Nanobody design against a Methanocalculus STAS domain-containing protein

Target sequence: MLEIETGMEEDIGIIRPSGRLDAASFTLLDAAFERLIGEGLRIIILDAGELLYTSSSGLRVLLSAQKRLKQTGGELRIAALRPEIDAVFTMTGLTSVFTIRESVSEALSG

Starting nanobody, numbered sequentially along the chain: DVQLQESGGGLVQAGGSLRLSCAASGSIDSLDVVGWWRQAPGKEREFVARILIGIDTFLADSVKGRFTISIDSAENTLALQMNRLKPEDTAVYYCFALQGKLYWGQGTQVTVSS

Backbone model:
Amino acid sequence: MLEIETGMEEDIGIIRPSGRLDAASFTLLDAAFERLIGEGLRIIILDAGELLYTSSSGLRVLLSAQKRLKQTGGELRIAALRPEIDAVFTMTGLTSVFTIRESVSEALSG
Amino acid sequence: DVQLQESGGGLVQAGGSLRLSCAASGSIDSLDVVGWWRQAPGKEREFVARILIGIDTFLADSVKGRFTISIDSAENTLALQMNRLKPEDTAVYYCFALQGKLYWGQGTQVTVSS
Repeated sequence: MLEIETGMEEDIGIIRPSGRLDAASFTLLDAAFERLIGEGLRIIILDAGELLYTSSSGLRVLLSAQKRLKQTGGELRIAALRPEIDAVFTMTGLTSVFTIRESVSEALSG
Repeated sequence: DVQLQESGGGLVQAGGSLRLSCAASGSIDSLDVVGWWRQAPGKEREFVARILIGIDTFLADSVKGRFTISIDSAENTLALQMNRLKPEDTAVYYCFALQGKLYWGQGTQVTVSS
């Protein structure tokens, strides 16, 4: 089960997934990214504080969103990864791929 | 649980090549991520390469251009082709897989003599 909340702080989009990002749910997150990017937002923060699990389908959404944002001169920032998910990113070599911050506050500053 | 077993390590002269294999207990194509880490004596573990299944590959800068990571679906193995080996590549190489949890193999020794 995945639920998605979206918001904005000034010109920065914030997407907060809650629950499991997997093959059954990844399209929800993909649609949220498509909508915010389509609205012209160039910087988007993924607030991962309630993200409990991710599969390769979920990682694909993040990679795709980052690519789309880079094409507009923007970027994706990932914030507040739970320790178990952070370990997955570290051990699988994804920390060099994404901009990762410890908190949403830090991600808002750049 | 996923069981992983590395093979193909050994002694090789600098400039030589080795091919490591990692056999998995279940279908590799059903996993989320597979890859390799290495650990030289007295040093911390170092990321080498990974495959996001069905998505892309990534290699560490220290091995980019010399190593290739691939999946042999017919043999159900993950491979690491290591070319132009250097003494600093000497390490125990560990296969890993992600599916819900991280799983590790026992490691295979690679020794590159100068």

All structures and outcomes here are model predictions, and none has been checked by experiment.

Step 1. Carrying Leu98 to Tyr, Gln99 to Lys and Gly100 to Glu in CDR3, the binder forms a stronger predicted interaction than the starting design. Tyr98 keeps leucine's contact with target Val88 and adds a hydrogen bond to the target's Thr54 backbone. Gly100 only grazed target Tyr53, whereas Glu100 rests against it and forms a salt bridge with target Arg20. Position 99 makes no steady contact either way. The new polar links plausibly explain the gain, though neither is isolated. This design becomes the template.

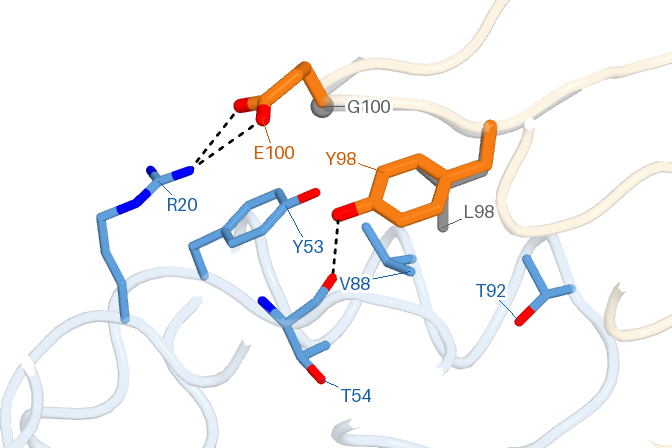
Leu98 to Tyr and Gly100 to Glu, with old side chains in gray, new ones in orange, and target residues including Arg20, Tyr53, Thr54 and Val88 in blue. These views use one predicted model apiece and draw its polar contacts as dashes; a bond that most other predictions lack is treated as absent in the text.

Step 2. Mutating Phe96 to Leu, Tyr98 to Pro and Glu100 to Arg in CDR3 likely disfavors complex formation strongly. The model cannot place this binder reliably, so any explanation is tentative. Phe96 lay against target Thr92, proline lacks tyrosine's hydroxyl and constrains the loop, and Arg100 could repel target Arg20. The template stays.

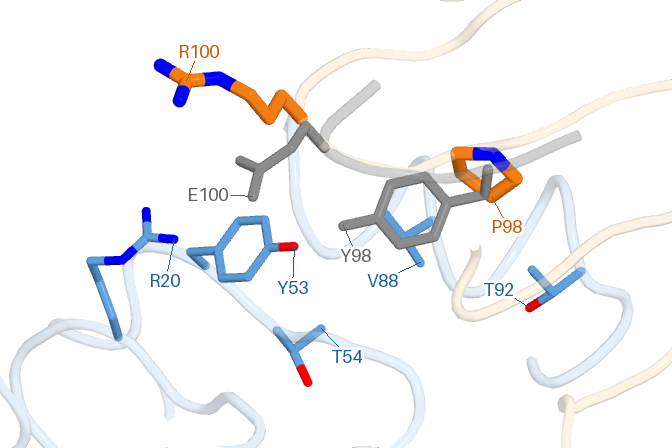
Tyr98 to Pro and Glu100 to Arg, with target Arg20, Tyr53, Thr54 and Val88.

Step 3. With Leu52 to Ile in CDR2, predicted binding is stronger than for the template. Leucine only brushed target Leu59 and Leu63, while isoleucine settles against target Ser56 and Leu59. Binder Leu102 also reaches target Val88. The two isomers are the same size, so branching nearer the backbone apparently suits this helix surface. Ile52 joins the template.

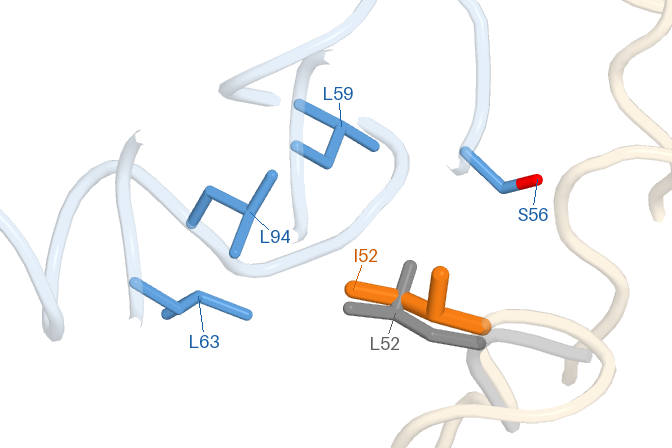
Leu52 to Ile, with target Ser56, Leu59, Leu63 and Leu94.

Step 4. Where Ile55 to Val in CDR2 and Leu102 to Phe in CDR3 are made, predicted affinity climbs. Val55 keeps the contact with target Arg60 but leaves target Ser56. Phe102 covers target Val88 and Met91, as leucine did, and extends to Thr92; binder Ile52 now reaches target Leu94. A broad ring seems suited to this largely nonpolar patch, although the credit cannot be divided. Both mutations are carried forward.

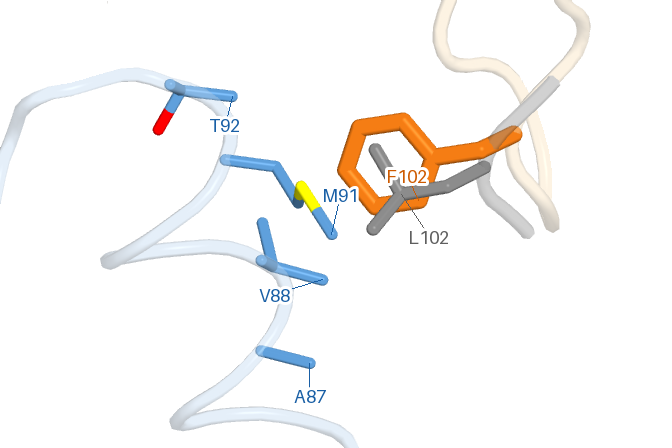
Leu102 to Phe, with target Ala87, Val88, Met91 and Thr92.

Step 5. Incorporating Ile52 to Val and Ile53 to Asp in CDR2 is expected to reduce affinity sharply. Ile53 hardly met target Ser56, while Asp53 hydrogen bonds to it and pairs with target Arg60. However, Val52 trades target Leu59 and Leu94 for Arg60, which binder Val55 no longer touches. The polar gains probably fail to repay the lost hydrophobic contact, and the template is retained.

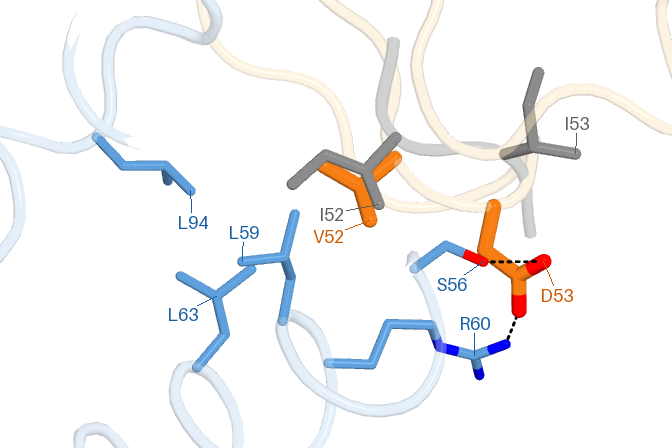
Ile52 to Val and Ile53 to Asp, with target Ser56, Leu59, Arg60 and Leu94.

Step 6. By the model's reckoning, the CDR1 variant with Asp32 to Asn and Val33 to Phe is a far weaker binder than the template. Asn32 preserves aspartate's hydrogen bonds to target Tyr53 and Ser56. Phe33 spreads from target Thr92 onto Leu59 and Val88, but binder Tyr98 loses its hydrogen bond, and binder Ile52 and Phe102 lose target Leu94 and Thr92, respectively. The ring may crowd its neighbors. Neither mutation is kept.

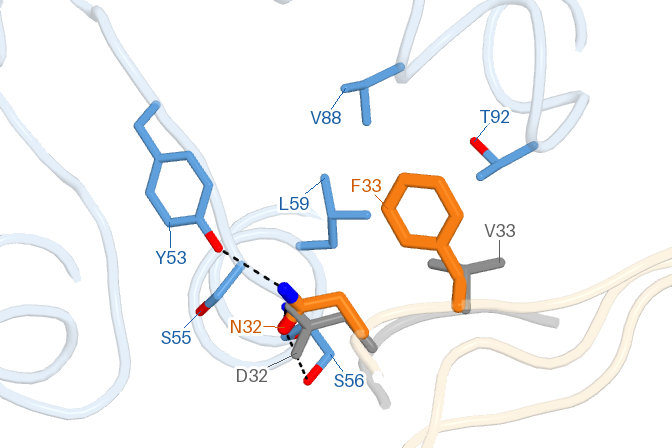
Asp32 to Asn and Val33 to Phe, with target Tyr53, Ser56, Leu59, Val88 and Thr92.

Step 7. Carrying Asp56 to Glu in CDR2, plus Tyr98 to Ile and Phe102 to Ile in CDR3, the binder forms a weaker predicted interaction than the template. The longer Glu56 firms up a marginal contact with target Leu63. Ile98 still meets target Val88 but cannot make tyrosine's hydrogen bond, and Ile102 retains only target Met91. Removing the two rings is the likelier cause. The template stands.

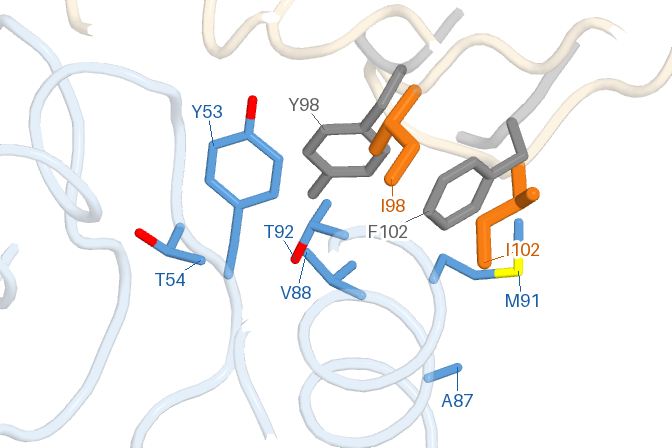
Tyr98 to Ile and Phe102 to Ile, with target Thr54, Val88, Met91 and Thr92.

Step 8. Mutating Val33 to Ser in CDR1 and Phe102 to Val in CDR3 likely disfavors complex formation by a wide margin. Ser33 scarcely reaches target Thr92, where valine sat snugly, and Val102 holds target Met91 but releases Val88 and Thr92. Shrinking both side chains probably leaves this patch poorly filled. Both are dropped.

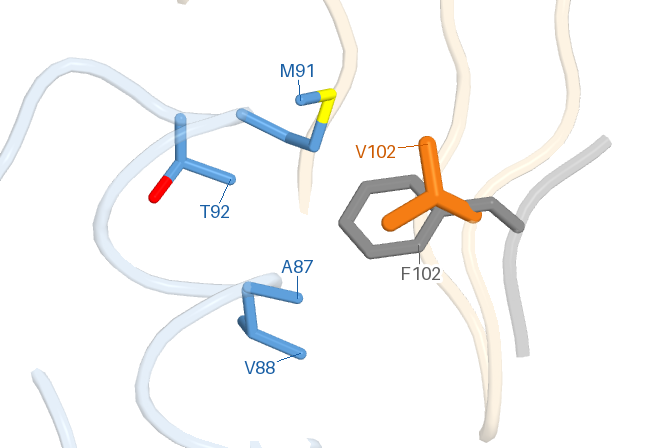
Phe102 to Val, with target Val88, Met91 and Thr92.

Step 9. With Ile52 to Tyr, Ile53 to Gln and Phe58 to Leu in CDR2, predicted binding is much weaker than for the template. No dependable bound arrangement emerges, so there are no new contacts to compare. Tyrosine may be too bulky for the space Ile52 fills between target Ser56, Leu59 and Leu94, but that is conjecture. The template is unchanged.

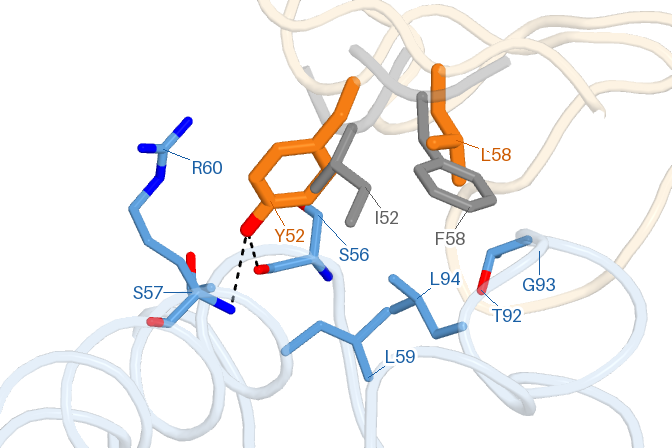
Ile52 to Tyr and Phe58 to Leu, with target Ser56, Leu59, Gly93 and Leu94.

Step 10. Where Val55 to Ile in CDR2 is made alongside Glu100 to Gly and Lys101 to Gly in CDR3, predicted affinity slips. Ile55 regains target Ser56, and position 101 has no steady partner before or after. Gly100 gives up the salt bridge to target Arg20 and most contact with target Tyr53, to which binder Asp32 also stops hydrogen bonding. These losses plausibly matter, and adjacent glycines may loosen the loop. The template stays.

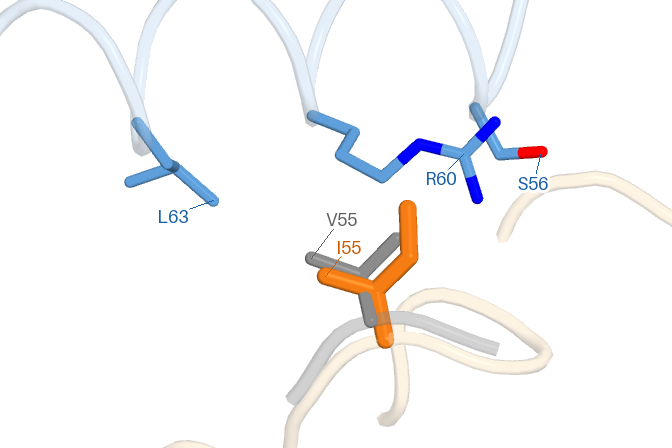
Val55 to Ile, with target Ser56, Arg60 and Leu63.

Step 11. Incorporating Phe96 to Tyr in CDR3 is expected to leave affinity about the same. The ring's contact shifts from target Thr92 to Met91, whose backbone it now hydrogen bonds. Binder Ile52, Phe58 and Phe102 each lose a contact, though Phe102 picks up target Ala87. Gains and losses seem to cancel, and the template keeps Phe96.

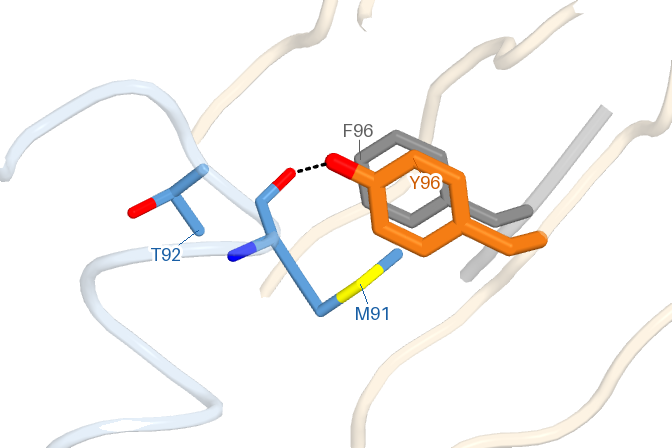
Phe96 to Tyr, with target Met91 and Thr92.

Step 12. By the model's reckoning, the Arg50 to Lys variant in CDR2 is a far weaker binder than the template. Like arginine, lysine lies against target Thr92 and hydrogen bonds to its backbone, and it even adds target Leu94. The contacts do not explain the drop. Arginine's flat guanidinium group may offer a fit that charge alone cannot supply. Arg50 stays.

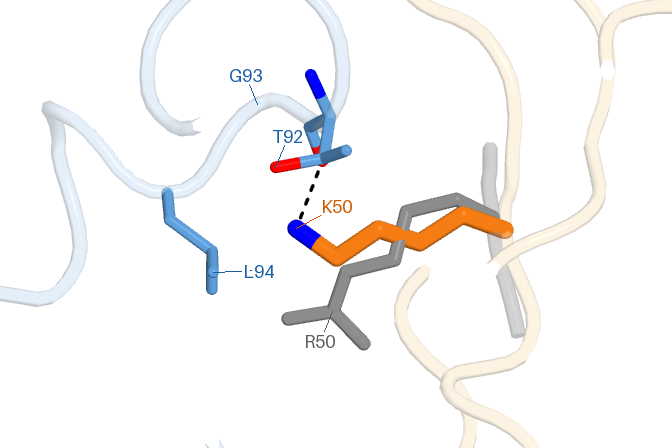
Arg50 to Lys, with target Thr92, Gly93 and Leu94.

Step 13. Carrying Phe58 to Ala in CDR2, the binder forms a predicted interaction that roughly matches the template's. Phenylalanine leaned on target Val97, while alanine has no steady partner. That contact evidently contributes little. With nothing gained, Phe58 remains.

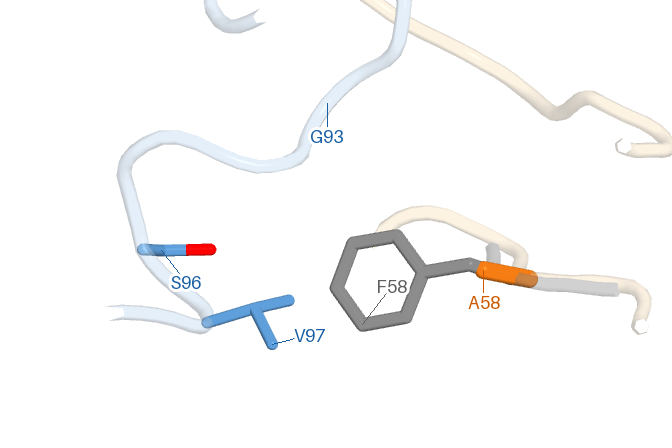
Phe58 to Ala, with target Gly93, Ser96 and Val97.

Step 14. Mutating Ile52 to Met and Phe58 to Asp in CDR2, with Phe96 to His in CDR3, likely disfavors complex formation heavily. Met52 exchanges target Ser56 for Leu63, Asp58 leaves target Val97, and His96 moves from target Thr92 to hydrogen bond with the Met91 backbone. Binder Phe47 and Phe102 also lose target Thr92. Thinner cover over that threonine may contribute, but no single mutation can be blamed. The template holds.

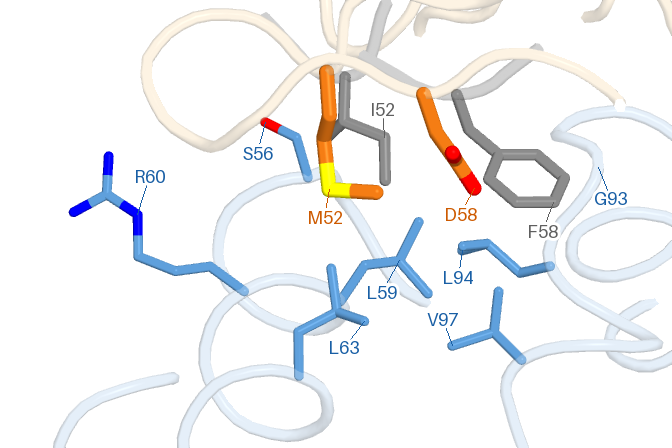
Ile52 to Met and Phe58 to Asp, with target Ser56, Leu59, Leu63, Leu94 and Val97.

Step 15. With Val33 to Tyr in CDR1, predicted binding is weaker than for the template. Valine touched only target Thr92; tyrosine adds Ser55, Ser56, Leu59 and Val88 and hydrogen bonds to the target backbone at Thr54 and Ser55. As with Phe33, binder Tyr98 loses its own bond to target Thr54, and binder Ile52 loses target Leu94. A ring here appears to gain contacts at its neighbors' expense. Val33 is retained.

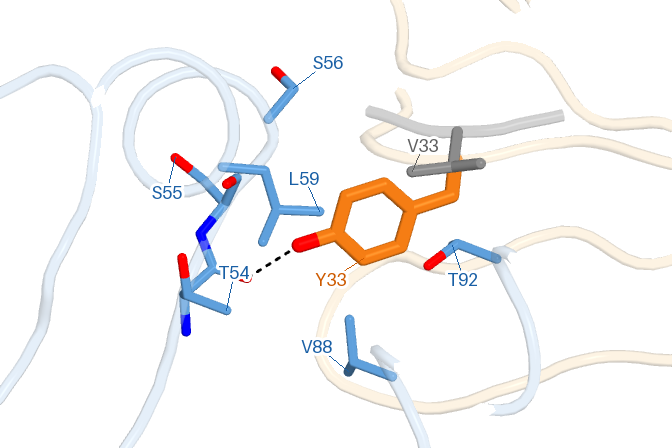
Val33 to Tyr, with target Thr54, Ser55, Ser56, Leu59, Val88 and Thr92.

Step 16. Where Asp32 to Asn in CDR1 and Val55 to Phe in CDR2 are made, predicted affinity is preserved. Asn32 again reproduces aspartate's hydrogen bonds, and Phe55 reaches beyond target Arg60 to Leu63. Unless the mutations offset each other, charge at position 32 is dispensable, which points to Phe33 as the main liability in step 6. The template is not replaced.

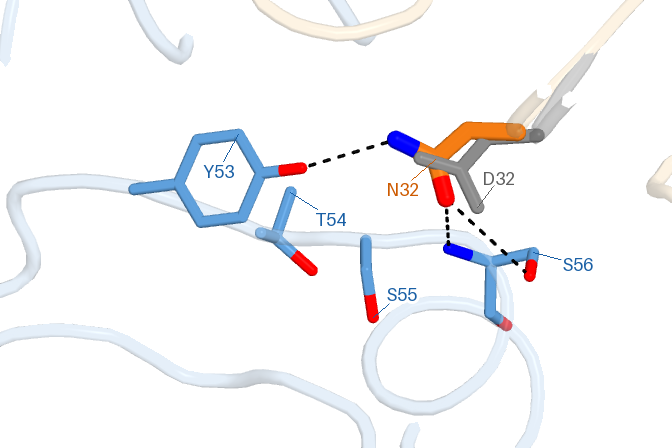
Asp32 to Asn, with target Tyr53, Ser55 and Ser56.

Step 17. Incorporating Val55 to Ile and Phe58 to Leu in CDR2 is expected to reduce affinity. Ile55 adds target Ser56, Leu58 moves from target Val97 to Gly93, and binder Phe102 loses target Thr92. Since alanine is tolerated at position 58, Ile55 is the likelier cause, consistent with steps 4 and 10. Size alone cannot be the reason, given the result with Phe55. Neither mutation is adopted.

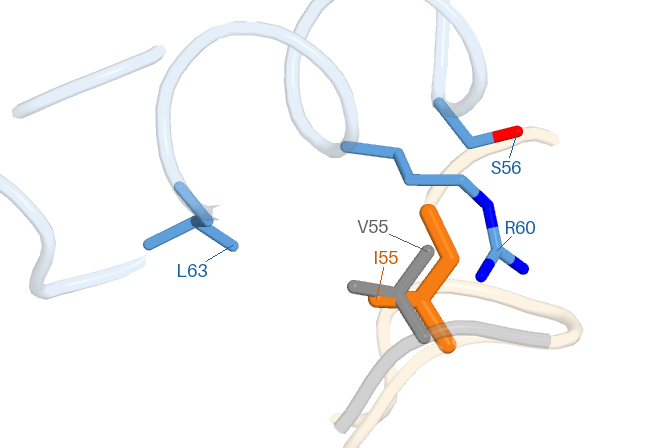
Val55 to Ile, with target Ser56, Arg60 and Leu63.

The best design is the template from step 4, which carries Ile52, Val55, Tyr98, Lys99, Glu100 and Phe102. Its interface is modelled with confidence, and it is predicted to bind far better than the starting nanobody.

Final sequence: DVQLQESGGGLVQAGGSLRLSCAASGSIDSLDVVGWWRQAPGKEREFVARIIIGVDTFLADSVKGRFTISIDSAENTLALQMNRLKPEDTAVYYCFAYKEKFYWGQGTQVTVSS

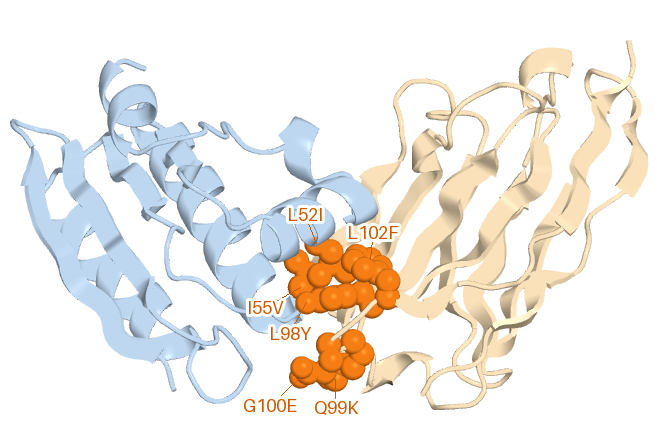
The whole final complex, with the target in pale blue, the binder in pale orange and side chains that differ from the start as orange spheres.

The predictions favor a binder that closely covers target Val88, Met91 and Thr92. Binder Phe102 spans all three, supported by compact Val33, an aromatic ring at 96, and framework Trp37, Phe47 and Trp104, which are never varied. Beside target Thr92, binder position 50 favors arginine over lysine. Position 52 does best with isoleucine against target Ser56, Leu59 and Leu94, and position 55 appears to prefer valine to isoleucine at target Arg60.

On the polar side, the favored binder has Asp32, or probably asparagine, bonding to target Tyr53 and Ser56, Tyr98 reaching the target's Thr54 backbone, and Glu100 pairing with target Arg20. Binder Phe58 appears optional.

The predictions argue against rings at binder position 33 and, less firmly because the mutations come in groups, against serine there, smaller side chains at 102, replacing Ile52, and removing or reversing the charge at 100. Extra hydrogen bonds or salt bridges bring no predicted benefit in these designs when they come at the cost of the existing hydrophobic fit.